# Fitting an antibody to a Campylobacter Arm DNA-binding domain

This site on the Arm DNA-binding domain-containing protein from Campylobacter poses a mixed chemical problem. A binder must cover hydrophobic side chains, satisfy the backbone hydrogen bonds of a strand, and sit beside a cluster of positive charges. All structures and binding effects described here are computed, not measured.

Target sequence: MLTQKDIDNLEIKDKRYMISVGEPKELYVRVNPTGKKVFYLRTSKFKNFITIGECQKGVLNVTNAREKAKDLLNQCMMENLSAKMIRL

Starting antibody variable domains: VH: QVQLVQSGAEVKKPGSSVKVSCKASGGLFLISTISWVRQAPGQGLEWMGGIYPLLGKANYAQKFQGRVTITADESTSTAYMELSSLRSEDTAVYYCARRLNIIPPGRDSDNYPFDIWGQGTTVTVSS VL: QSALTQPASVSASPGQSITISCTGTSSDIGDDGGFSWYQQHPGKAPKLLIFDNSRRPSGVSHRFSGSKSGNTASLTISGLQAEDEADYYCSSYTGFNAQVFGTGTKVTVL

Folding the sequences together gives this model.
């Protein structure tokens, strides 16, 4: 499971990529070519990535992202969210 | 169905404040950004700011920084926009709009559109 | 922040096709963004027509199509109908949770 130090040291590539953070297993981070990092939740109930937010010092770190991810997982189970509620 | 219902029209004097509400129904409030967009008579759409309830922080357009406060009440699924120090130039229709903070399947973009809009709230600022 | 540049007006006869341009700078367009298009009839809220440069939401006529080249987005309305007479706005994401709208285009059906 990635630490904040691990996330800070992620390689910046020519194309954006997404990698598992762990704890919860549904937590991911995307690294953009600009160095911008964004936390996502991948939930089997939606088969979508839910955006948590941009990794920024003093705003959102891996610890806060884990907390938000766990909150979202509880909310998803409680609200009985479906694919029909998330469509265009 | 998802709806955004705004509070009623307001007539205000210069120097006062106005607070407009935007009640979401149909779920997903926590993962929705609620944004405020205004339109002066005969003018275009102008983004004022928005809030992501999950994070609890608002973003503001530079033009409105210091005069606008955007908040969300998760328990009532309601967002609020308060504009202070009103001037005649603030006469406009104020819309709330939501976008889901999701990446749809098969997409690389992070940006979901404003798919649901409130009906608009007319604010008139006159002496 | 700046607005995206659109022509002030475009007009054509029923059945014709029109294209509305929307141009920004690189600073107006974030690294994660796509263009969206909105239709607004008088006295009504805007309605989503196109997102992610070219995609149509459910229930939007296939007469509306979108594309992007560089910092310029285009909305094409084919088979122009009287009901298409409205104002049209593009929008782009300028960063995470930040937005800009275009200047707007009035479409007139002759």
């Amino acid at each position: 499971m990635l630490t904040q130090k691990d996330i800070d040291n992620l390689e910046i590539k020519d194309k954006r990529y997404m990698i598992s953070v762990g704890e919860p297993k549904e937590l991911y981070v995307r690294v953009n070519p600009t160095g911008k990092k964004v936390f996502y939740l991948r939930t089997s109930k939606f088969k979508n990535f839910i955006t948590i937010g941009e990794c920024q010092k003093g705003v959102l770190n891996v610890t806060n992202a884990r907390e938000k991810a766990k909150d979202l997982l509880n909310q998803c189970m409680m609200e009985n969210l479906s694919a029909k509620m998330i469509r265009l | 169905q998802v709806q955004l219902v705004q509070s009623g029209a307001e007539v205000k004097k210069p120097g006062s404040s106005v607070k407009v509400s935007c009640k979401a129904s149909g779920g997903l409030f926590l993962i929705s950004t609620i944004s405020w967009v205004r339109q002066a008579p005969g003018q275009g759409l102008e983004w004022m700011g928005g809030i992501y309830p999950l994070l609890g922080k608002a973003n503001y357009a530079q033009k409105f920084q210091g005069r606008v406060t955007i908040t969300a009440d998760e328990s009532t699924s309601t967002a609020y926009m308060e504009l202070s120090s009103l001037r005649s130039e603030d006469t406009a229709v104020y819309y709330c709009a939501r976008r889901l903070n999701i990446i749809p399947p098969g997409r690389d973009s992070d940006n979901y559109p404003f798919d649901i809009w409130g009906q608009g709230t007319t604010v008139t600022v006159s002496s | 922040q700046s607005a995206l540049t659109q022509p002030a007006s475009v007009s054509a006869s029923p059945g014709q096709s029109i294209t509305i341009s929307c141009t920004g700078t690189s600073s107006d367009i974030g690294d994660d963004g796509g263009f969206s298009w909105y239709q607004q009839h008088p006295g009504k809220a805007p309605k989503l027509l196109i997102f992610d440069n070219s995609r149509r939401p459910s229930g939007v006529s296939h007469r509306f199509s979108g594309s992007k080249s560089g910092n310029t987005a285009s909305l094409t309305i084919s088979g122009l109908q009287a009901e298409d007479e409205a104002d049209y706005y593009c929008s782009s994401y300028t960063g995470f949770n930040a937005q800009v709208f275009g200047t707007g285009t009035k479409v007139t059906v002759l």

Numbering is sequential along each chain. Antibody residues are marked heavy or light, and all others belong to the target.

Initially, heavy CDR-H3 pairs its backbone with target F49 and T51. Leucines in CDR-H1 and CDR-H2 lie against the helix bearing K68, L72 and Q75, while heavy D110 and light D32 face the basic patch of R16, R30 and K36. Each variant is compared with the baseline, the best design so far.

## 1. Heavy P104D and D108L

With heavy P104D and D108L in CDR-H3, predicted binding is improved. Heavy D104 hydrogen-bonds to N48, which proline only grazes. Heavy L108 keeps its backbone bond to R16, adds one to R30 and lies against R16, plausibly using the arginine's nonpolar stem. Either substitution could be responsible, and both enter the baseline.

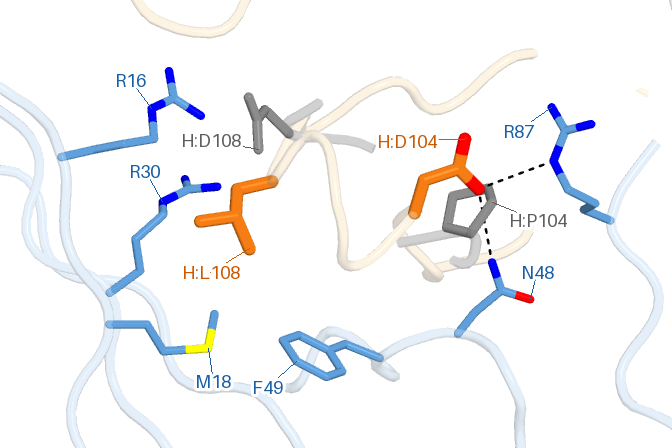
Heavy D108L and P104D near target R16, R30 and N48, with old side chains gray, new ones orange and target residues blue. The close-ups each come from a single predicted structure, whose polar contacts are dashed; the text goes by what most predictions agree on, which may be fewer bonds.

## 2. Heavy L54V and L55F

Heavy L54V and L55F in CDR-H2 reduce predicted binding. The shorter valine keeps L72 but loses packing against I52 and K68. Phenylalanine shifts its packing from K68 to V59 and L60, while its backbone bonds to K68. Leucine may fit this helix face better, and both leucines stay.

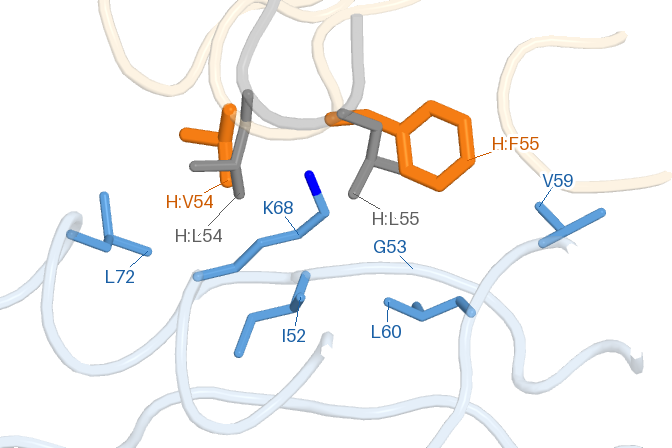
Heavy L54V and L55F among target I52, V59, L60, K68 and L72.

## 3. Heavy L28M and N101S, light F35L

Combining heavy L28M and N101S with light F35L reduces predicted binding. Heavy M28 gains L81 and I86, heavy S101 preserves the backbone pairing with T51, and light position 35 has no steady contact either way. Elsewhere, light D31 loses hydrogen bonds to N32 and T34, a possible indirect cost. The baseline stands.

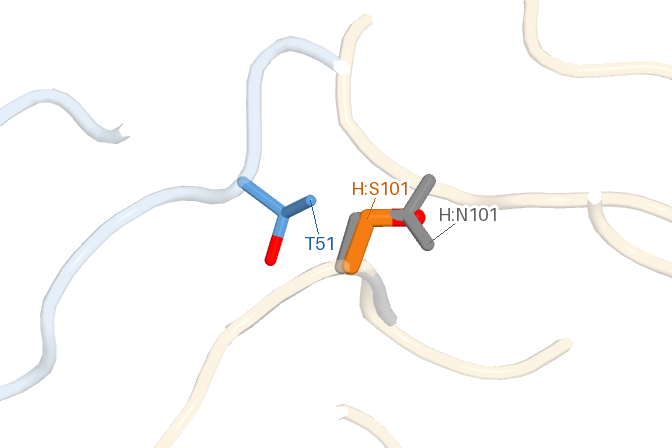
Heavy N101S beside target T51.

## 4. Heavy L100Y, light R55W

For heavy L100Y with light R55W, predicted binding is reduced. The CDR-H3 tyrosine rests against I86 more fully than leucine does. The CDR-L2 tryptophan removes a positive charge near R87 but finds no steady partner. These seemingly helpful changes do not explain the result, and neither is kept.

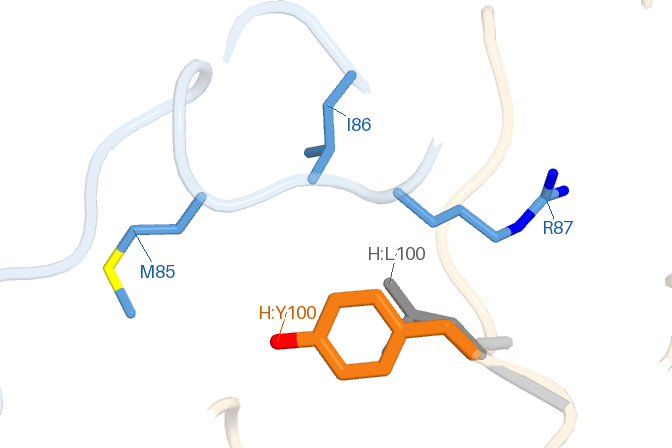
Heavy L100Y near target M85, I86 and R87.

## 5. Heavy L28I and Y52R

Heavy L28I and Y52R together reduce predicted binding. Isoleucine gains contact with L81. In CDR-H2, arginine bonds to the backbone of T51 and I52 but gives up the tyrosine's packing against I52. Burying a charge may cost more than the added bond repays. Both substitutions are dropped.

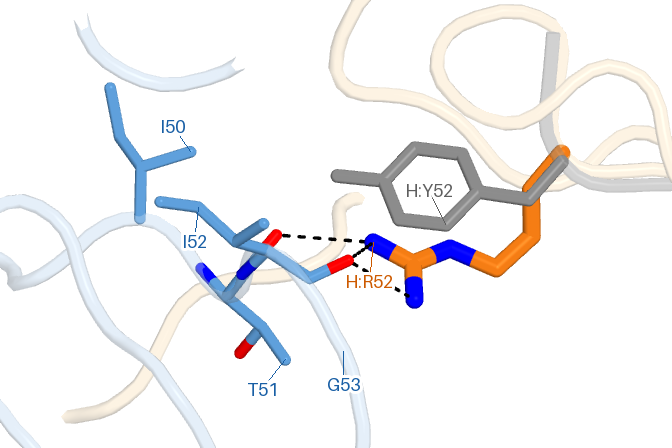
Heavy Y52R along target I50, T51, I52 and G53.

## 6. Heavy I31M, Y52F and L100P

With heavy I31M, Y52F and L100P, predicted binding is greatly reduced. The variant cannot be placed reliably, so its contacts are unknown. In the baseline, heavy I31 meets I50 and heavy Y52 bonds to the T51 backbone. Altered packing, the missing hydroxyl or proline's constraint on CDR-H3 could each contribute. None is retained.

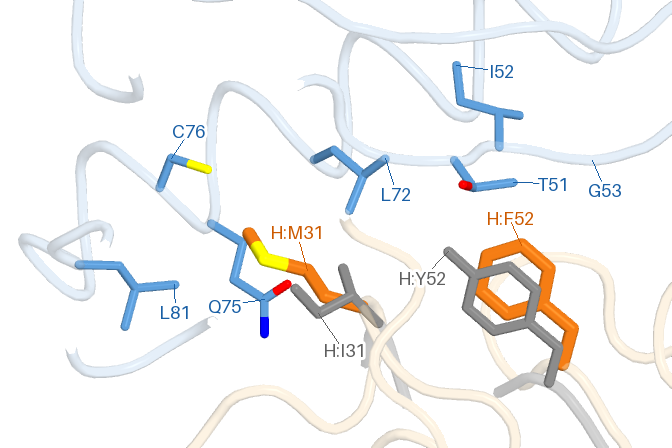
Heavy I31M and Y52F with target T51, I52, L72 and Q75.

## 7. Heavy L54I and L108R

The pair heavy L54I and L108R reduces predicted binding. Like valine, the beta-branched isoleucine loses I52, and neighboring heavy L55 loses K68. Heavy R108 gives up the packing against R16 and the backbone bond to R30, and its charge probably suits this basic patch poorly. The baseline holds.

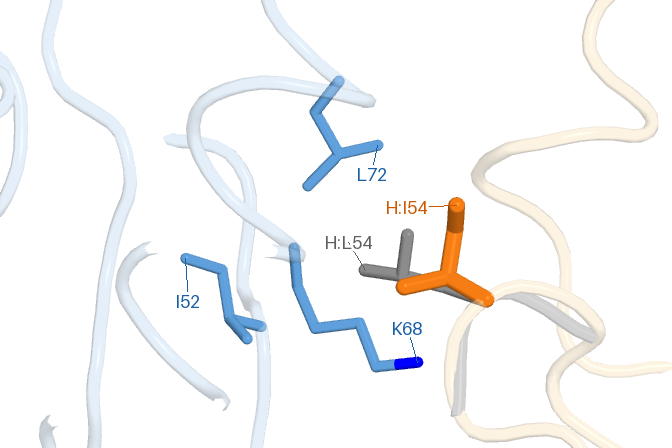
Heavy L54I beside target I52, K68 and L72.

## 8. Heavy N101Q and S109W, light F96N

When heavy N101Q and S109W join light F96N, predicted binding is reduced. Glutamine keeps the backbone pairing and adds packing on T51, while tryptophan, like serine, only brushes R16. In CDR-L3, asparagine loses the ring's contacts with T51 and G53. Light D31 also parts from N32 and T34. The cause is unresolved, and the variant is set aside.

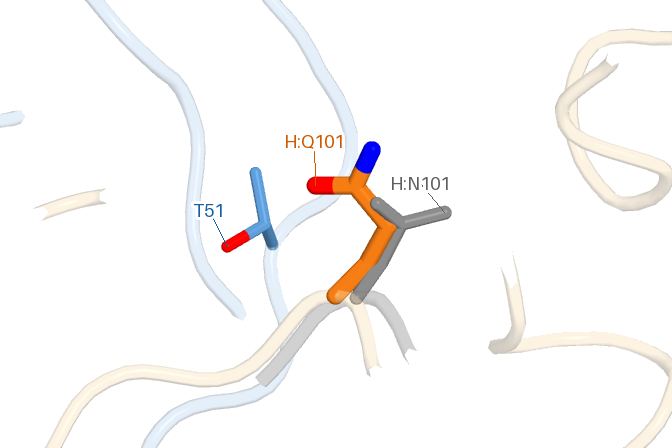
Heavy N101Q next to target T51.

## 9. Heavy L30N and L108P

Introducing heavy L30N and L108P reduces predicted binding. The CDR-H1 asparagine exchanges packing on Q75 for a hydrogen bond. Proline keeps the backbone bond to R16 but loses the packing there and the bond to R30. Less nonpolar contact at either site may be the cost, and the leucines remain.

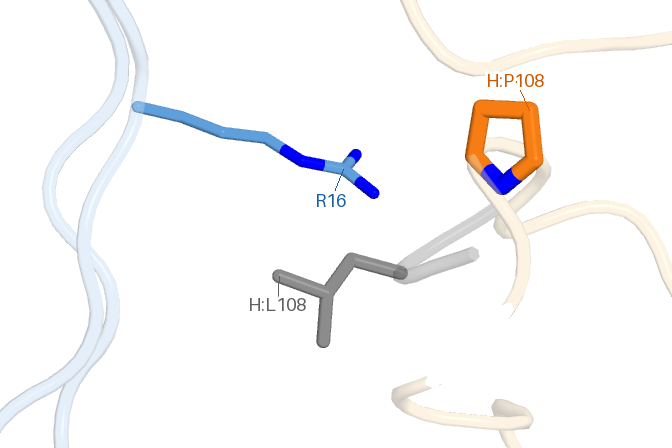
Heavy L108P near target R16, with the old binder overlaid on the new pose.

## 10. Heavy I31F and I102Y

Heavy I31F and I102Y reduce predicted binding sharply. No reliable arrangement of the complex emerges. Both baseline isoleucines touch I50, so aromatic rings may overcrowd a shared space. Neither substitution goes forward.

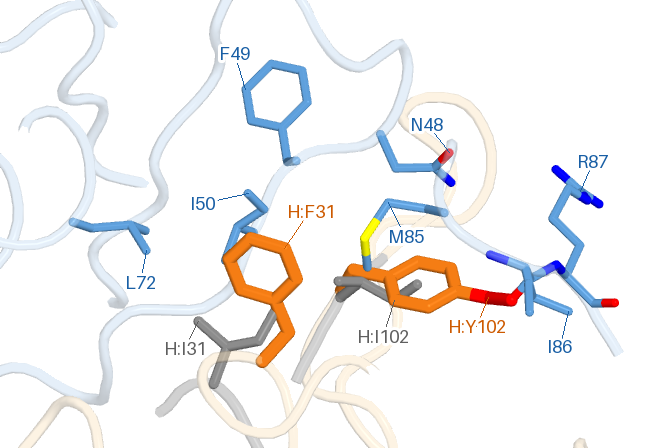
Heavy I31F and I102Y with target N48, I50, L72 and I86.

## 11. Heavy I103E and Y112V, light R55Y

After heavy I103E and Y112V plus light R55Y, predicted binding is essentially unchanged. Glutamate loses side-chain packing on F49 but still meets Y40 and keeps the backbone bonds to N48 and F49, which may explain the tolerance. Heavy V112 and light Y55 make no steady contact. The baseline is kept.

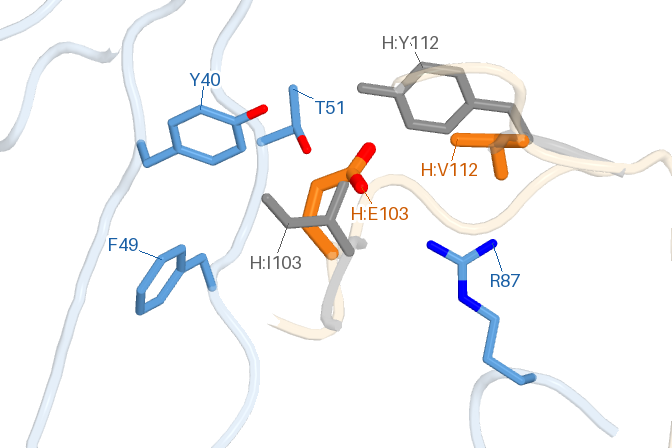
Heavy I103E and Y112V with target Y40, F49 and T51.

## 12. Heavy R107K, light F51L

Heavy R107K with light F51L leaves predicted binding about the same. Lysine preserves the charge at a peripheral position and just skims R16. The framework leucine loses most of the ring's contact with R87 and L88, and heavy P113 also loses L88, suggesting that this terminal packing matters little. Neither substitution is adopted.

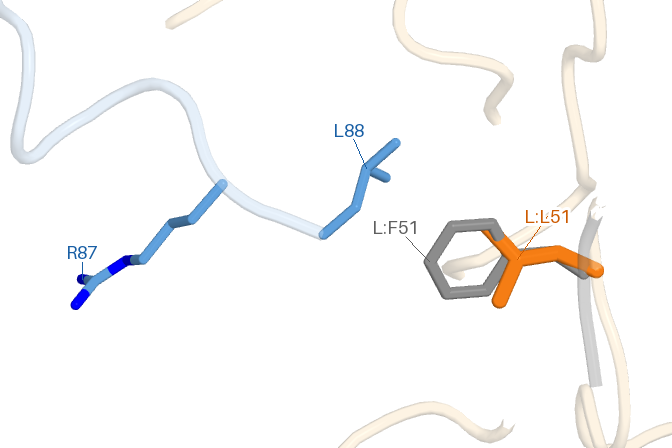
Light F51L beside target R87 and L88.

## 13. Heavy I103A, light F51L

With heavy I103A and light F51L, predicted binding is effectively unchanged. Even alanine touches Y40 and maintains the backbone pairing with F49, although packing on F49 disappears. Light L51 has no steady contact. Both positions appear to tolerate smaller side chains, and the baseline stays.

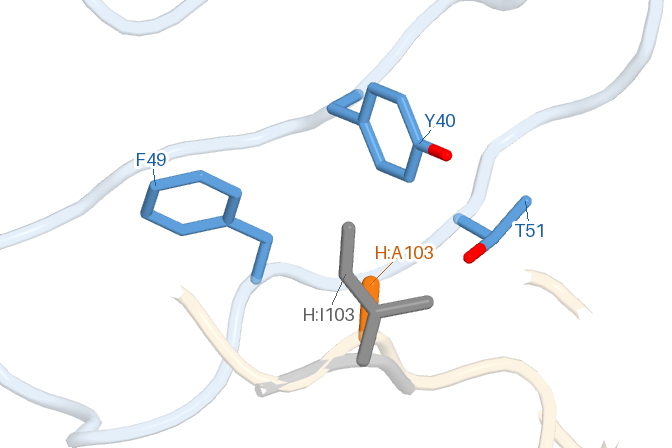
Heavy I103A near target Y40, F49 and T51.

## 14. Heavy I102L, I103M and S109T

Heavy I102L, I103M and S109T, all in CDR-H3, improve predicted binding. Leucine keeps I50 and trades N48 for hydrophobic I86. The longer, flexible methionine reaches M18 while retaining Y40 and F49. Threonine only grazes R16 and R30. Better nonpolar packing is a plausible cause, though no substitution is isolated. All three join the baseline, in which heavy D104 no longer bonds to N48.

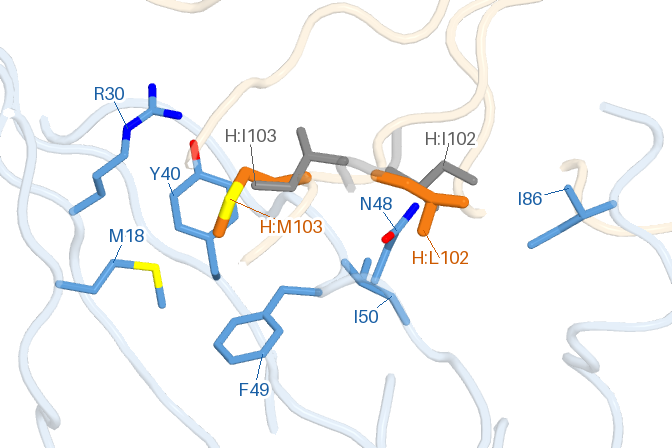
Heavy I102L and I103M among target M18, Y40, F49, I50 and I86.

## 15. Heavy F114I, light F96D

With heavy F114I and light F96D, predicted binding is improved. Neither new residue contacts the target steadily, and the contacts of light F96 with E54 and Q56 disappear. Elsewhere, light D32 regains a salt bridge to R16 and heavy M103 gains a backbone bond to N48. The loops may settle differently, but direct contacts do not explain the gain. Both substitutions are kept.

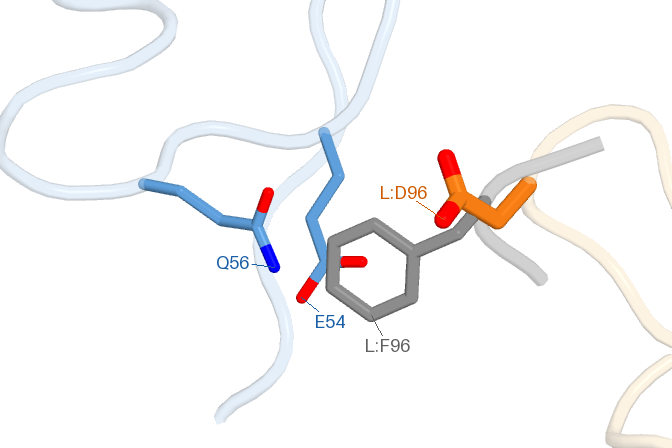
Light F96D near target E54 and Q56.

## The resulting design

Variant 15 is the best overall: VH: QVQLVQSGAEVKKPGSSVKVSCKASGGLFLISTISWVRQAPGQGLEWMGGIYPLLGKANYAQKFQGRVTITADESTSTAYMELSSLRSEDTAVYYCARRLNLMDPGRLTDNYPIDIWGQGTTVTVSS VL: QSALTQPASVSASPGQSITISCTGTSSDIGDDGGFSWYQQHPGKAPKLLIFDNSRRPSGVSHRFSGSKSGNTASLTISGLQAEDEADYYCSSYTGDNAQVFGTGTKVTVL

It carries heavy I102L, I103M, P104D, D108L, S109T and F114I, plus light F96D. Predicted binding is greatly improved over the start, and the interface is modelled with confidence.

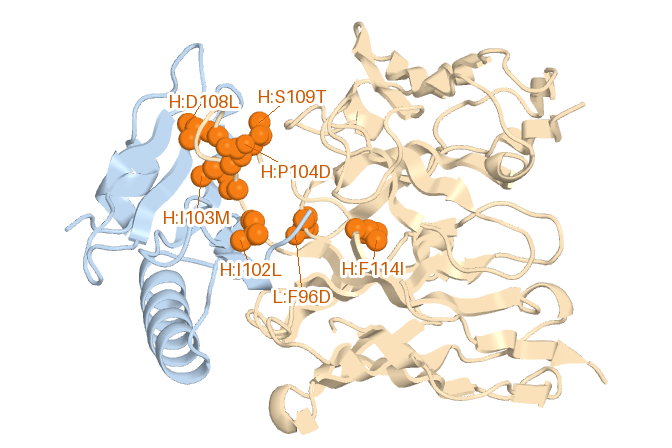
The final complex, with the target pale blue, the binder pale orange and side chains that differ from the start as orange spheres.

## What this target wants from a binder

The predictions favor a CDR-H3 that pairs its backbone with T51 and F49 through heavy positions 101 and 103, surrounded by aliphatic side chains. Heavy I31 and L102 cover I50, and heavy M103 reaches M18, although that position appears tolerant. Along the helix, the favored design keeps leucines at heavy 30, 54 and 55, with heavy Y52 nearby bonding to the T51 backbone.

At the basic patch, the predictions favor acidic heavy D110 and light D32 for salt bridges, alongside nonpolar heavy L108 against R16, Y17 and M18.

They disfavor combinations that put aromatic rings at heavy 31 and 102, beta-branched residues at heavy 54, arginine at heavy 52 or 108, or proline at heavy 100 or 108. Because every variant changes several residues, each single-position preference remains an inference.